Shaping a nanobody against a nuclear transport factor 2 family protein

How does a binder get a grip on a surface that mixes oily side chains, acidic groups and exposed backbone? It has to displace water from the nonpolar parts while finding a partner for each polar group it covers. That is the problem posed by our target, a nuclear transport factor 2 family protein from Gammaproteobacteria, and our binder is a nanobody. The structures and binding effects we discuss may be plausible, but they are computed, not measured.

Here is the target sequence: MDESHCRHLIEHYLQAYNRFDIDAMLAVLAHNVRFENHSGGQLTMVTEGIDAFGELARQSAPLFREREQRLLELIFKDGVVLASIGWRGVFAQDIPDGPGAGTELALQGHSEFAFEDGRIVRIVDRS

And here is the starting nanobody: QLQLVESGGGLVQAGGSLRLSCTASGFDFLMGWFRQGPGKEREFVASINSGGGSTNYADSVKGRFTISRDNAKNTLYLQMNSLKSEDTAVYYCAAGGIGPYSSYDKKDRYAYWGKGTRVTVSS

In silico complex, binder last:
């Protein structure tokens, strides 16, 4: 799959994320997609398959009033793409003994994308 | 809304053991235990990823506490051994997954919280 197609799939996925459109996010994923989140070198979240990913995405979306994964850079290497991401989110509700609803959180990280049969088959988020 | 309910707290002598449980209505999240001692802020104790393969501990509890999860029962556990008086606190179950890039040891990365269970360690 060429770089232009990889970029298109990634941009579609991120734009769907930013508008809270779960079905659009799923439309570019392989049925057997694997998702991982790593923080400080630790695997904090994993899903196997599009159904588990979709369930996680639907449970996570209402946590924020606003959210954005801003694409900063793409590096293409042998069918795998590393994206540099600026993430922001505005909490929809109070966090007990923490920030209140309407508070903004901003993070920077990297997302690795792998592809199979014209779809995203692996997403690895690292921060 | 995910609901988290802790149980298993109580009074125990120093050197003793307790096992805390937390049941959840959904269980695809990073899970953690936090605690709040008298006059202190809520602090990280332990975390376990959604698959159960990666755990983290605060330095103060390493080697004494063990976090585990049973995804078939939607239940999180904290086995607390060799308890000390400084372990006296209200213990909170928490579920994470706030966006991508969530951290395991920051309380503001956990969206869902139980009401807590009290542990008192007498000397």
């Amino acid at each position: 799959m060429d770089e232009s197609h990889c970029r298109h799939l990634i941009e579609h996925y991120l734009q769907a994320y930013n508008r809270f459109d779960i079905d659009a996010m799923l439309a570019v994923l392989a049925h057997n997609v694997r998702f991982e989140n790593h923080s400080g070198g630790q695997l904090t979240m994993v899903t196997e398959g599009i159904d588990a990913f979709g369930e996680l995405a639907r449970q996570s979306a209402p946590l924020f009033r606003e959210r954005e994964q801003r694409l900063l850079e793409l590096i293409f290497k042998d069918g795998v793409v590393l994206a540099s991401i600026g993430w922001r989110g505005v909490f929809a509700q109070d966090i007990p003994d923490g920030p209140g609803a309407g508070t903004e959180l901003a993070l920077q990280g990297h997302s690795e994308f792998a592809f199979e049969d014209g779809r995203i088959v692996r997403i690895v988020d690292r921060s | 809304q995910l609901q988290l309910v802790e149980s298993g707290g109580g009074l125990v002598q120093a050197g003793g053991s307790l096992r805390l449980s937390c049941t959840a209505s959904g269980f695809d999240f990073l899970m953690g235990w936090f605690r709040q001692g008298p006059g202190k802020e809520r602090e990280f104790v332990a975390s376990i990823n959604s698959g159960g393969g990666s755990t983290n501990y605060a330095d103060s509890v390493k080697g004494r506490f063990t976090i585990s999860r049973d995804n078939a029962k939607n239940t999180l556990y904290l086995q607390m051994n060799s308890l000390k008086s400084e372990d006296t606190a209200v213990y909170y179950c928490a579920a994470g997954g706030i966006g991508p890039y969530s951290s395991y040891d920051k309380k503001d990365r956990y969206a869902y919280w139980g009401k807590g269970t009290r542990v008192t360690v007498s000397s």

Numbering runs sequentially along each chain, with no antibody scheme. At the outset, the nanobody's long third loop lays Tyr101 against the target's strands, while its Lys107 forms a salt bridge with Asp97 in a target loop. Each candidate is made from the best design so far, which we call the parent.

We begin with D28F, F29W and I98W, which on this prediction would make binding stronger. Binder Asp28 sits near the like charge of target Glu55, whereas Phe28 is neutral and only brushes Gln59. Trp29 lies along the target's helical Ala52, Glu55 and Leu56. Position 98 leaves target Phe64 and Phe91 for Asn37, Thr44, Met45 and Leu56, and its backbone bonds to Ser60. Less repulsion and more buried surface may both help, but we cannot divide the credit. This candidate becomes the parent.

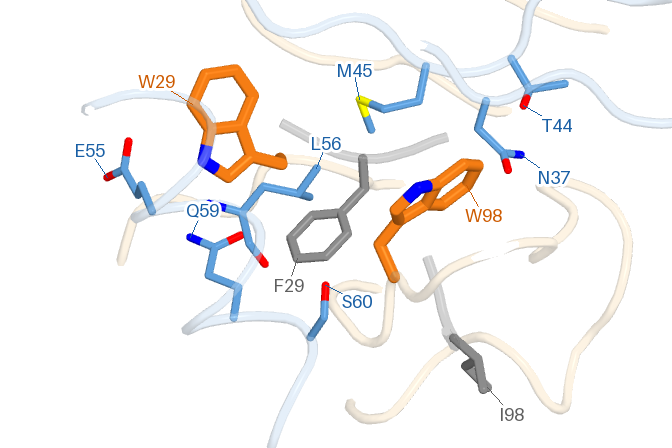
I98W and F29W, with old side chains in gray, new ones in orange and target residues, including Met45, Leu56 and Gln59, in blue. Here and below, any dashes link polar atoms that lie close in one sampled model; the text counts only contacts that most of the models share.

Introducing Y104F, K107L and R109S sharply lowers the predicted affinity. In the parent, Tyr104 rests on target Thr44, Lys107 hydrogen-bonds to the backbone of Asp97, and Arg109 grazes a group of target leucines. The candidate has no reliable bound structure, so we can reason only from what it gives up. Leucine cannot replace lysine's hydrogen bond or charge, which is one possible cause.

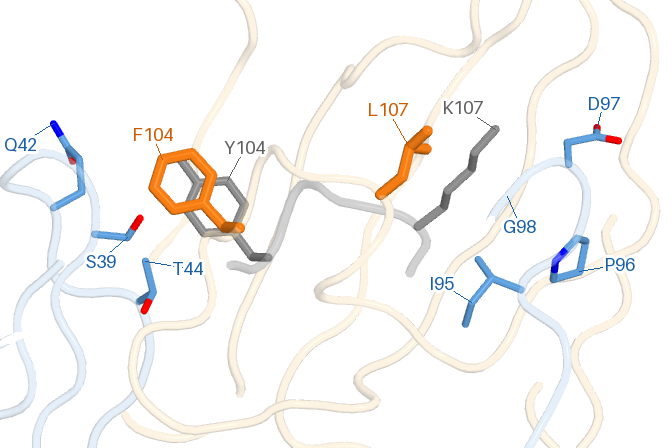
K107L and Y104F, with target Gln42, Thr44 and Asp97.

Carrying N49W, Y101F and Y112K, the binder is expected to hold the target far more weakly than the parent does. The mutations remove the side-chain hydrogen bonds from Asn49 to the backbone of target Thr44 and from Tyr101 to target Ser111, and put a charge where Tyr112 skims target Pro62. The new complex cannot be placed with confidence, and any of these changes could be responsible.

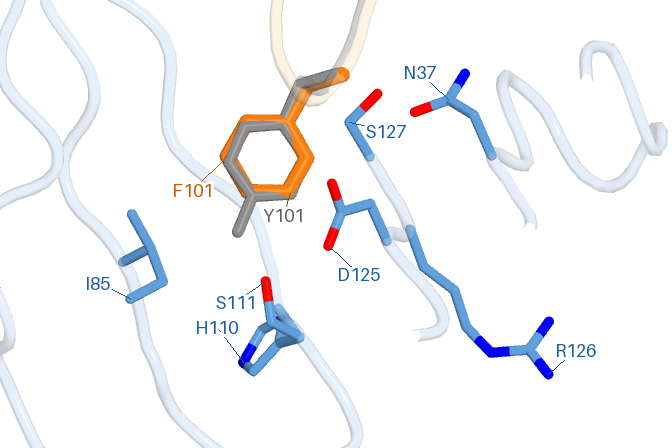
Y101F among target Asn37, Ile85, Ser111 and Asp125.

When we assess W29N, Y101R and K107N, the modelled binder falls far below the parent. Trp29 normally covers the target helix, and Tyr101 lies on strand residues including Ile85 and Trp87. Polar or charged replacements probably suit these surfaces poorly, and Asn107 may be too short to reach target Asp97. No dependable pose emerges to check this.

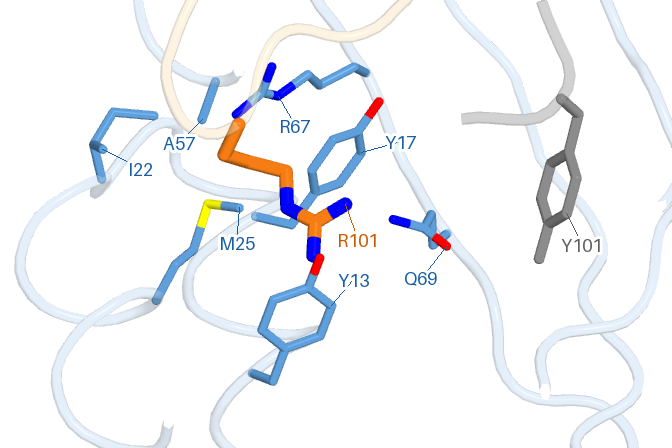
Y101R, with the variant laid onto the parent's pose, near target Tyr13, Tyr17 and Gln69.

With F27Y, G99E and R109G, we likely have a far poorer binder than the parent. The parent's Phe27 bonds to target Gln59 through its backbone, which tyrosine could also do, and Gly99 and Arg109 touch the target only lightly. Those contacts do not explain so large a loss, and the candidate's placement is uncertain. Burying a glutamate at 99 is one conceivable cost.

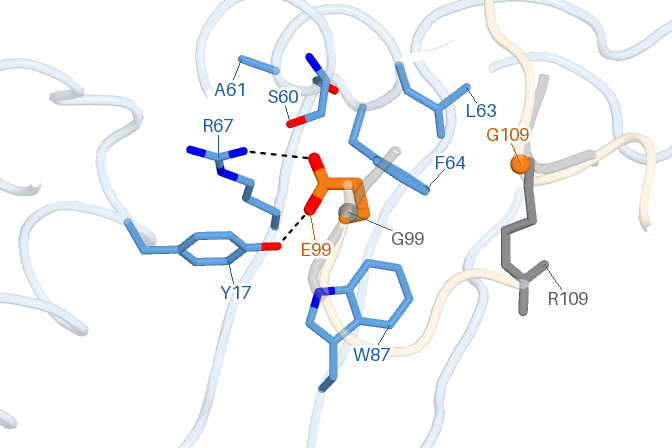
G99E and R109G, with target Ser60, Leu63, Phe64 and Trp87.

Y101L and S102M would, on this prediction, make binding much weaker. Both parent residues use their backbones to hydrogen-bond to target Asn37. Leucine lacks the flat ring that Tyr101 spreads over the strands, and methionine needs more room than serine, so this stretch of loop may no longer seat. With no trustworthy structure, that remains an inference.

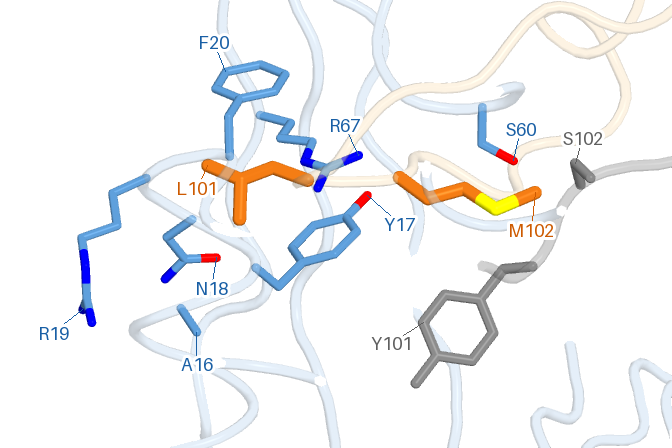
Y101L and S102M, with the variant laid onto the parent's pose, near target Tyr17, Phe20 and Arg67.

Introducing K107R alone greatly reduces the computed affinity, and leaves no well-defined binding mode. Notice that the positive charge is preserved. Lys107 lies against target Asp97 and bonds to its backbone, so perhaps that spot accepts a compact ammonium group and cannot fit arginine's broad guanidinium. The earlier leucine and asparagine at 107 are consistent with a specific need for lysine, although both came with other mutations.

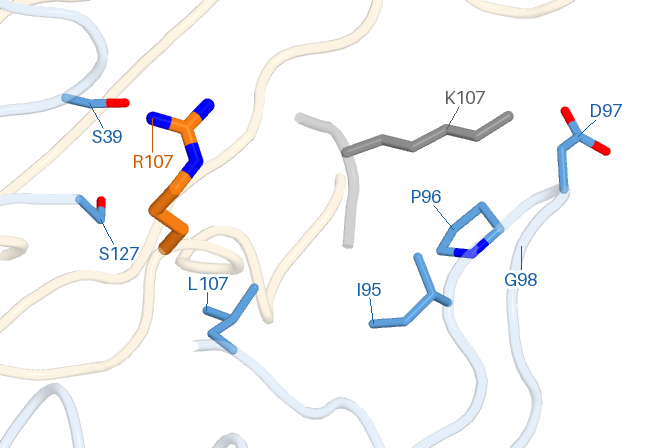
K107R, with the variant laid onto the parent's pose, beside target Pro96, Asp97 and Gly98.

Carrying W29F, the binder forms a stronger predicted interaction than the parent. Phenylalanine keeps the contacts with target Ala52, Glu55 and Leu56 and adds packing against Met45, Thr47 and Gln59, though its backbone bond to Gln59 goes. Elsewhere, binder Ser54 gains a hydrogen bond to the backbone of target Leu43. The smaller ring seems to fit better between helix and strand, suggesting that our first gain came from position 28, 98 or both. This is the new parent.

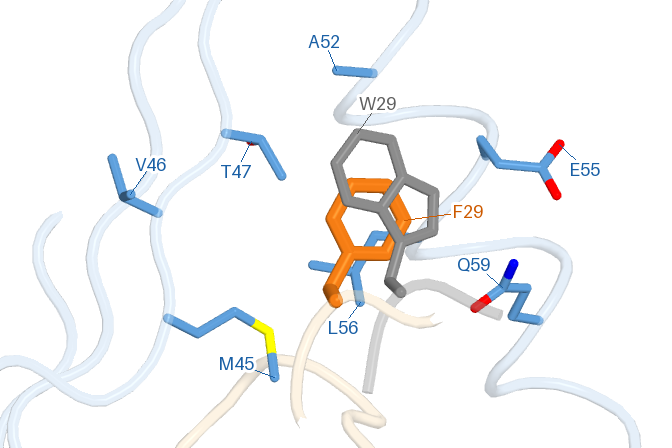
W29F, with target Met45, Thr47, Ala52, Leu56 and Gln59.

Assessed with F28A, W98I and D108S, the binder badly underperforms the parent in the prediction. Contacts at 28 and 108 hardly change. Trp98, which in this parent's model lies against target Ser60, Leu63, Phe64 and Leu105, gives way to an isoleucine that scarcely reaches the surface. Binder Lys107 also loses its salt bridge with target Asp97, while binder Arg42 gains one. Lost bulk at 98 is a reasonable suspect, though it is not isolated.

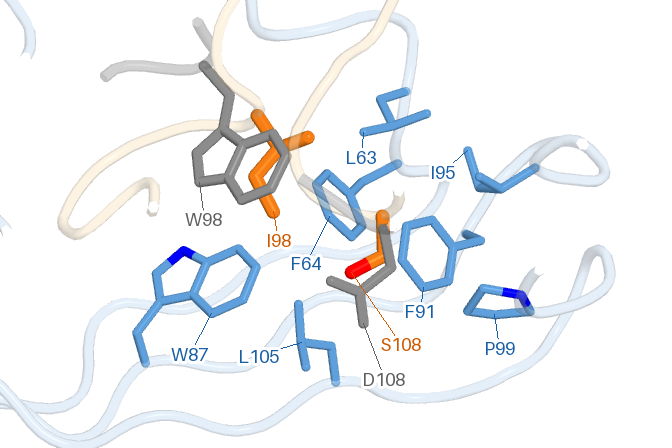
W98I and D108S, with target Leu63, Phe64, Pro99 and Leu105.

L30T and G99M likely give a far better binder than the parent. Where Leu30 makes only glancing contact, Thr30 hydrogen-bonds to the backbone of target Thr44. Where Gly99 offers no side chain, methionine settles against target Phe64, Trp87 and Phe91. Binder Asn49 also gains a bond to the backbone of target Leu43, although some packing is lost elsewhere. A hydroxyl for exposed backbone and a flexible nonpolar chain for an aromatic cluster both make chemical sense, and either may dominate. Both pass into the new parent.

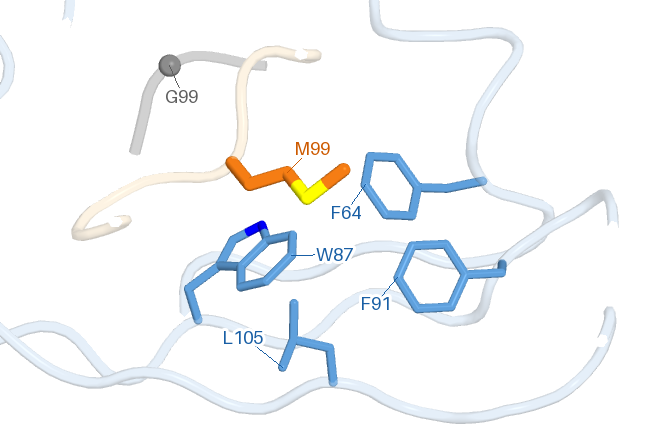
G99M, with the old binder laid onto the new pose, among target Phe64, Trp87, Phe91 and Leu105.

On this prediction, F29G and P100K would weaken binding severely. Glycine removes the ring that covers target Thr47 and the neighbouring helix. Lysine replaces a rigid proline resting on target Trp87 with a flexible, charged chain. Either could plausibly unseat the binder, and no convincing complex is found.

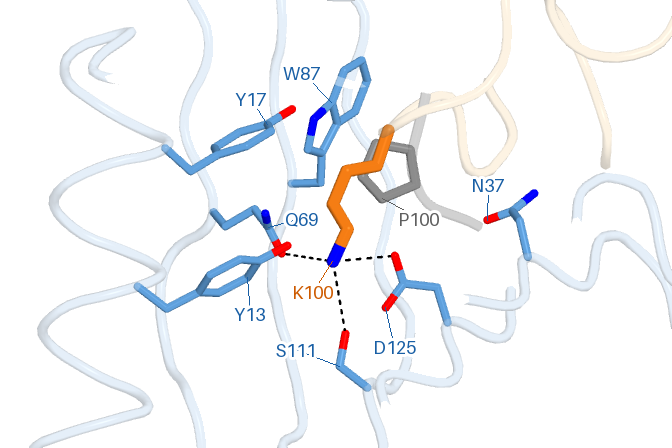
P100K, with target Tyr17, Gln69 and Trp87.

Introducing F28L, P100N and Y101R causes a large drop in expected affinity, again without a settled pose. Phe28 has little contact to lose, but Pro100 and Tyr101 both lean on target Trp87. As with the earlier arginine at 101, we may be seeing the price of putting strongly hydrated groups against a largely nonpolar surface.

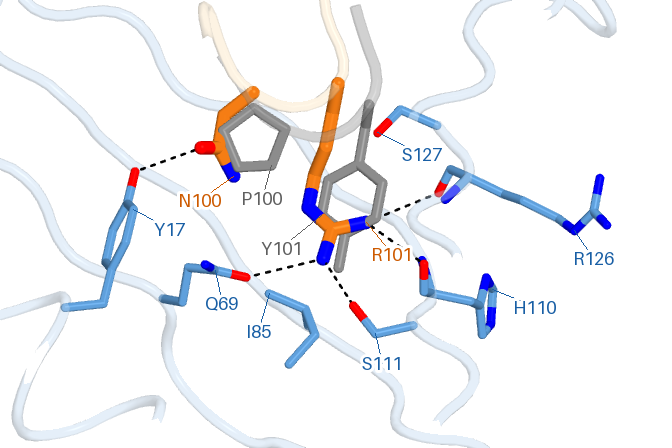
Y101R and P100N, with target Tyr17, Gln69, Ile85 and Ser111.

Carrying W98I and Y101F, the binder probably forms a weaker interaction than the parent, though the prediction leaves some doubt. Trp98 is now modelled in a pocket lined by target Tyr17, Met25, Phe35, Met45, Phe53, Leu56 and Ala57, and isoleucine loses all of that packing. Phe101 keeps the ring contacts but loses the hydrogen bonds to target Ser111, Asn37 and Ser127. The binder's bonds to the backbone of target Leu43 and Thr44 also rearrange. The emptied pocket may matter most, but this pair cannot establish that.

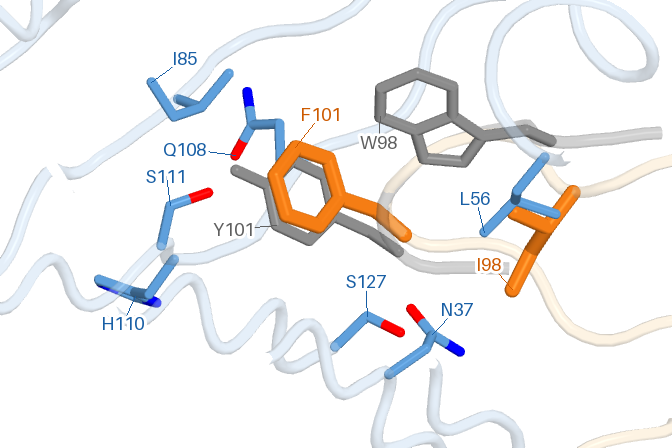
Y101F and W98I, with target Asn37, Leu56, Ile85 and Ser111.

We assess G96H and G97N, and the computed binder performs far worse than the parent. The new side chains, like the glycines, only skim the target around Met45, Ser60 and Leu63. The losses appear elsewhere: binder Trp98 gives up its backbone bond to target Ser60, and binder Asn49 lets go of Leu43 and Val46. Glycine permits backbone angles that other residues resist, so one or both may be needed to shape the loop.

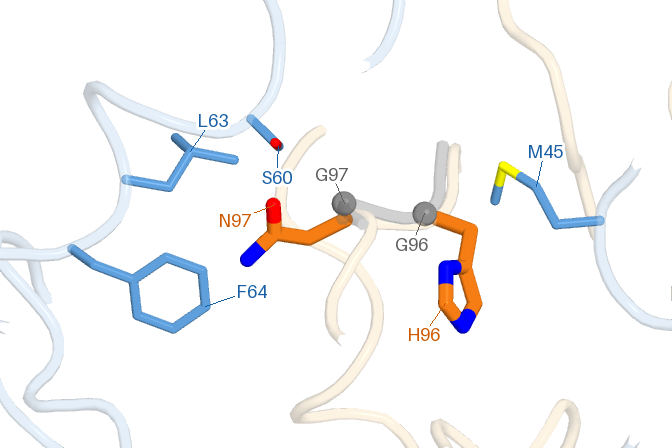
G97N and G96H, with target Met45, Ser60, Leu63 and Phe64.

F28P leaves the binder likely on par with the parent. The phenylalanine only brushes target Gln59, and proline makes no lasting contact. The ring therefore seems dispensable, and any benefit from D28F may have come from removing the acid. We keep the parent.

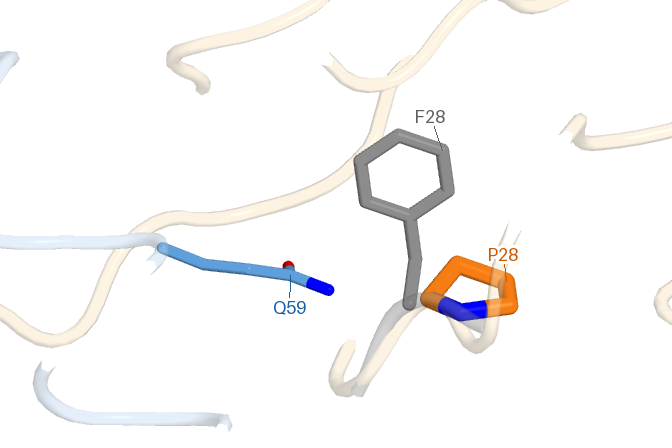
F28P beside target Gln59.

S54L and Y101F would make binding about the same, on this prediction. Leu54 trades a hydrogen bond to the backbone of target Leu43 for packing along Leu43, Thr44 and Met45. Phe101 loses the bond to target Ser111 but here keeps its backbone bonds as well as its packing. The tyrosine hydroxyl thus looks less important than the ring, unless Leu54 is compensating, and that points further toward W98I as the cost in the earlier pair. The parent stays.

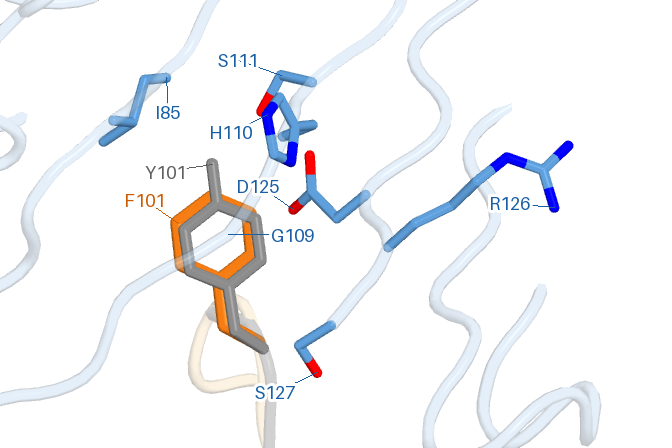
Y101F, with target Ile85, His110, Ser111 and Ser127.

The best design overall is therefore the one made by L30T and G99M. It differs from the start by D28F, L30T, I98W and G99M, and is predicted to bind far better.

Its sequence is: QLQLVESGGGLVQAGGSLRLSCTASGFFFTMGWFRQGPGKEREFVASINSGGGSTNYADSVKGRFTISRDNAKNTLYLQMNSLKSEDTAVYYCAAGGWMPYSSYDKKDRYAYWGKGTRVTVSS

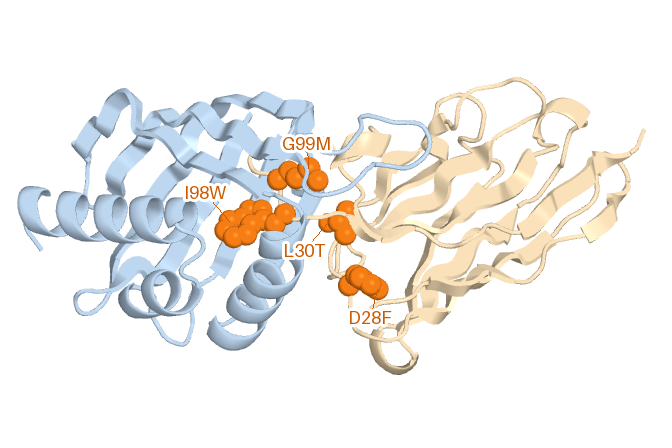
The whole final complex, with the target in pale blue, the binder in pale orange and the side chains that differ from the start as orange spheres.

So what does this target want? The predictions favor a nonpolar core on the binder's third loop: a large aromatic at 98, methionine at 99 against the target's aromatic cluster, proline at 100, and an aromatic ring at 101 over the strands. The exact seat of Trp98 is less certain, since it shifts between models. Around that core, they favor phenylalanine over tryptophan at 29, small hydrogen-bonding side chains such as Thr30 and Asn49 facing the target's strand backbone, and lysine at 107 beside target Asp97.

Binder position 28 appears tolerant, and 54 may be too. The predictions argue against arginine at 107 and, less directly because the mutations came in groups, against charges at 99 through 101, replacing both glycines at 96 and 97, and placing an acid next to target Glu55.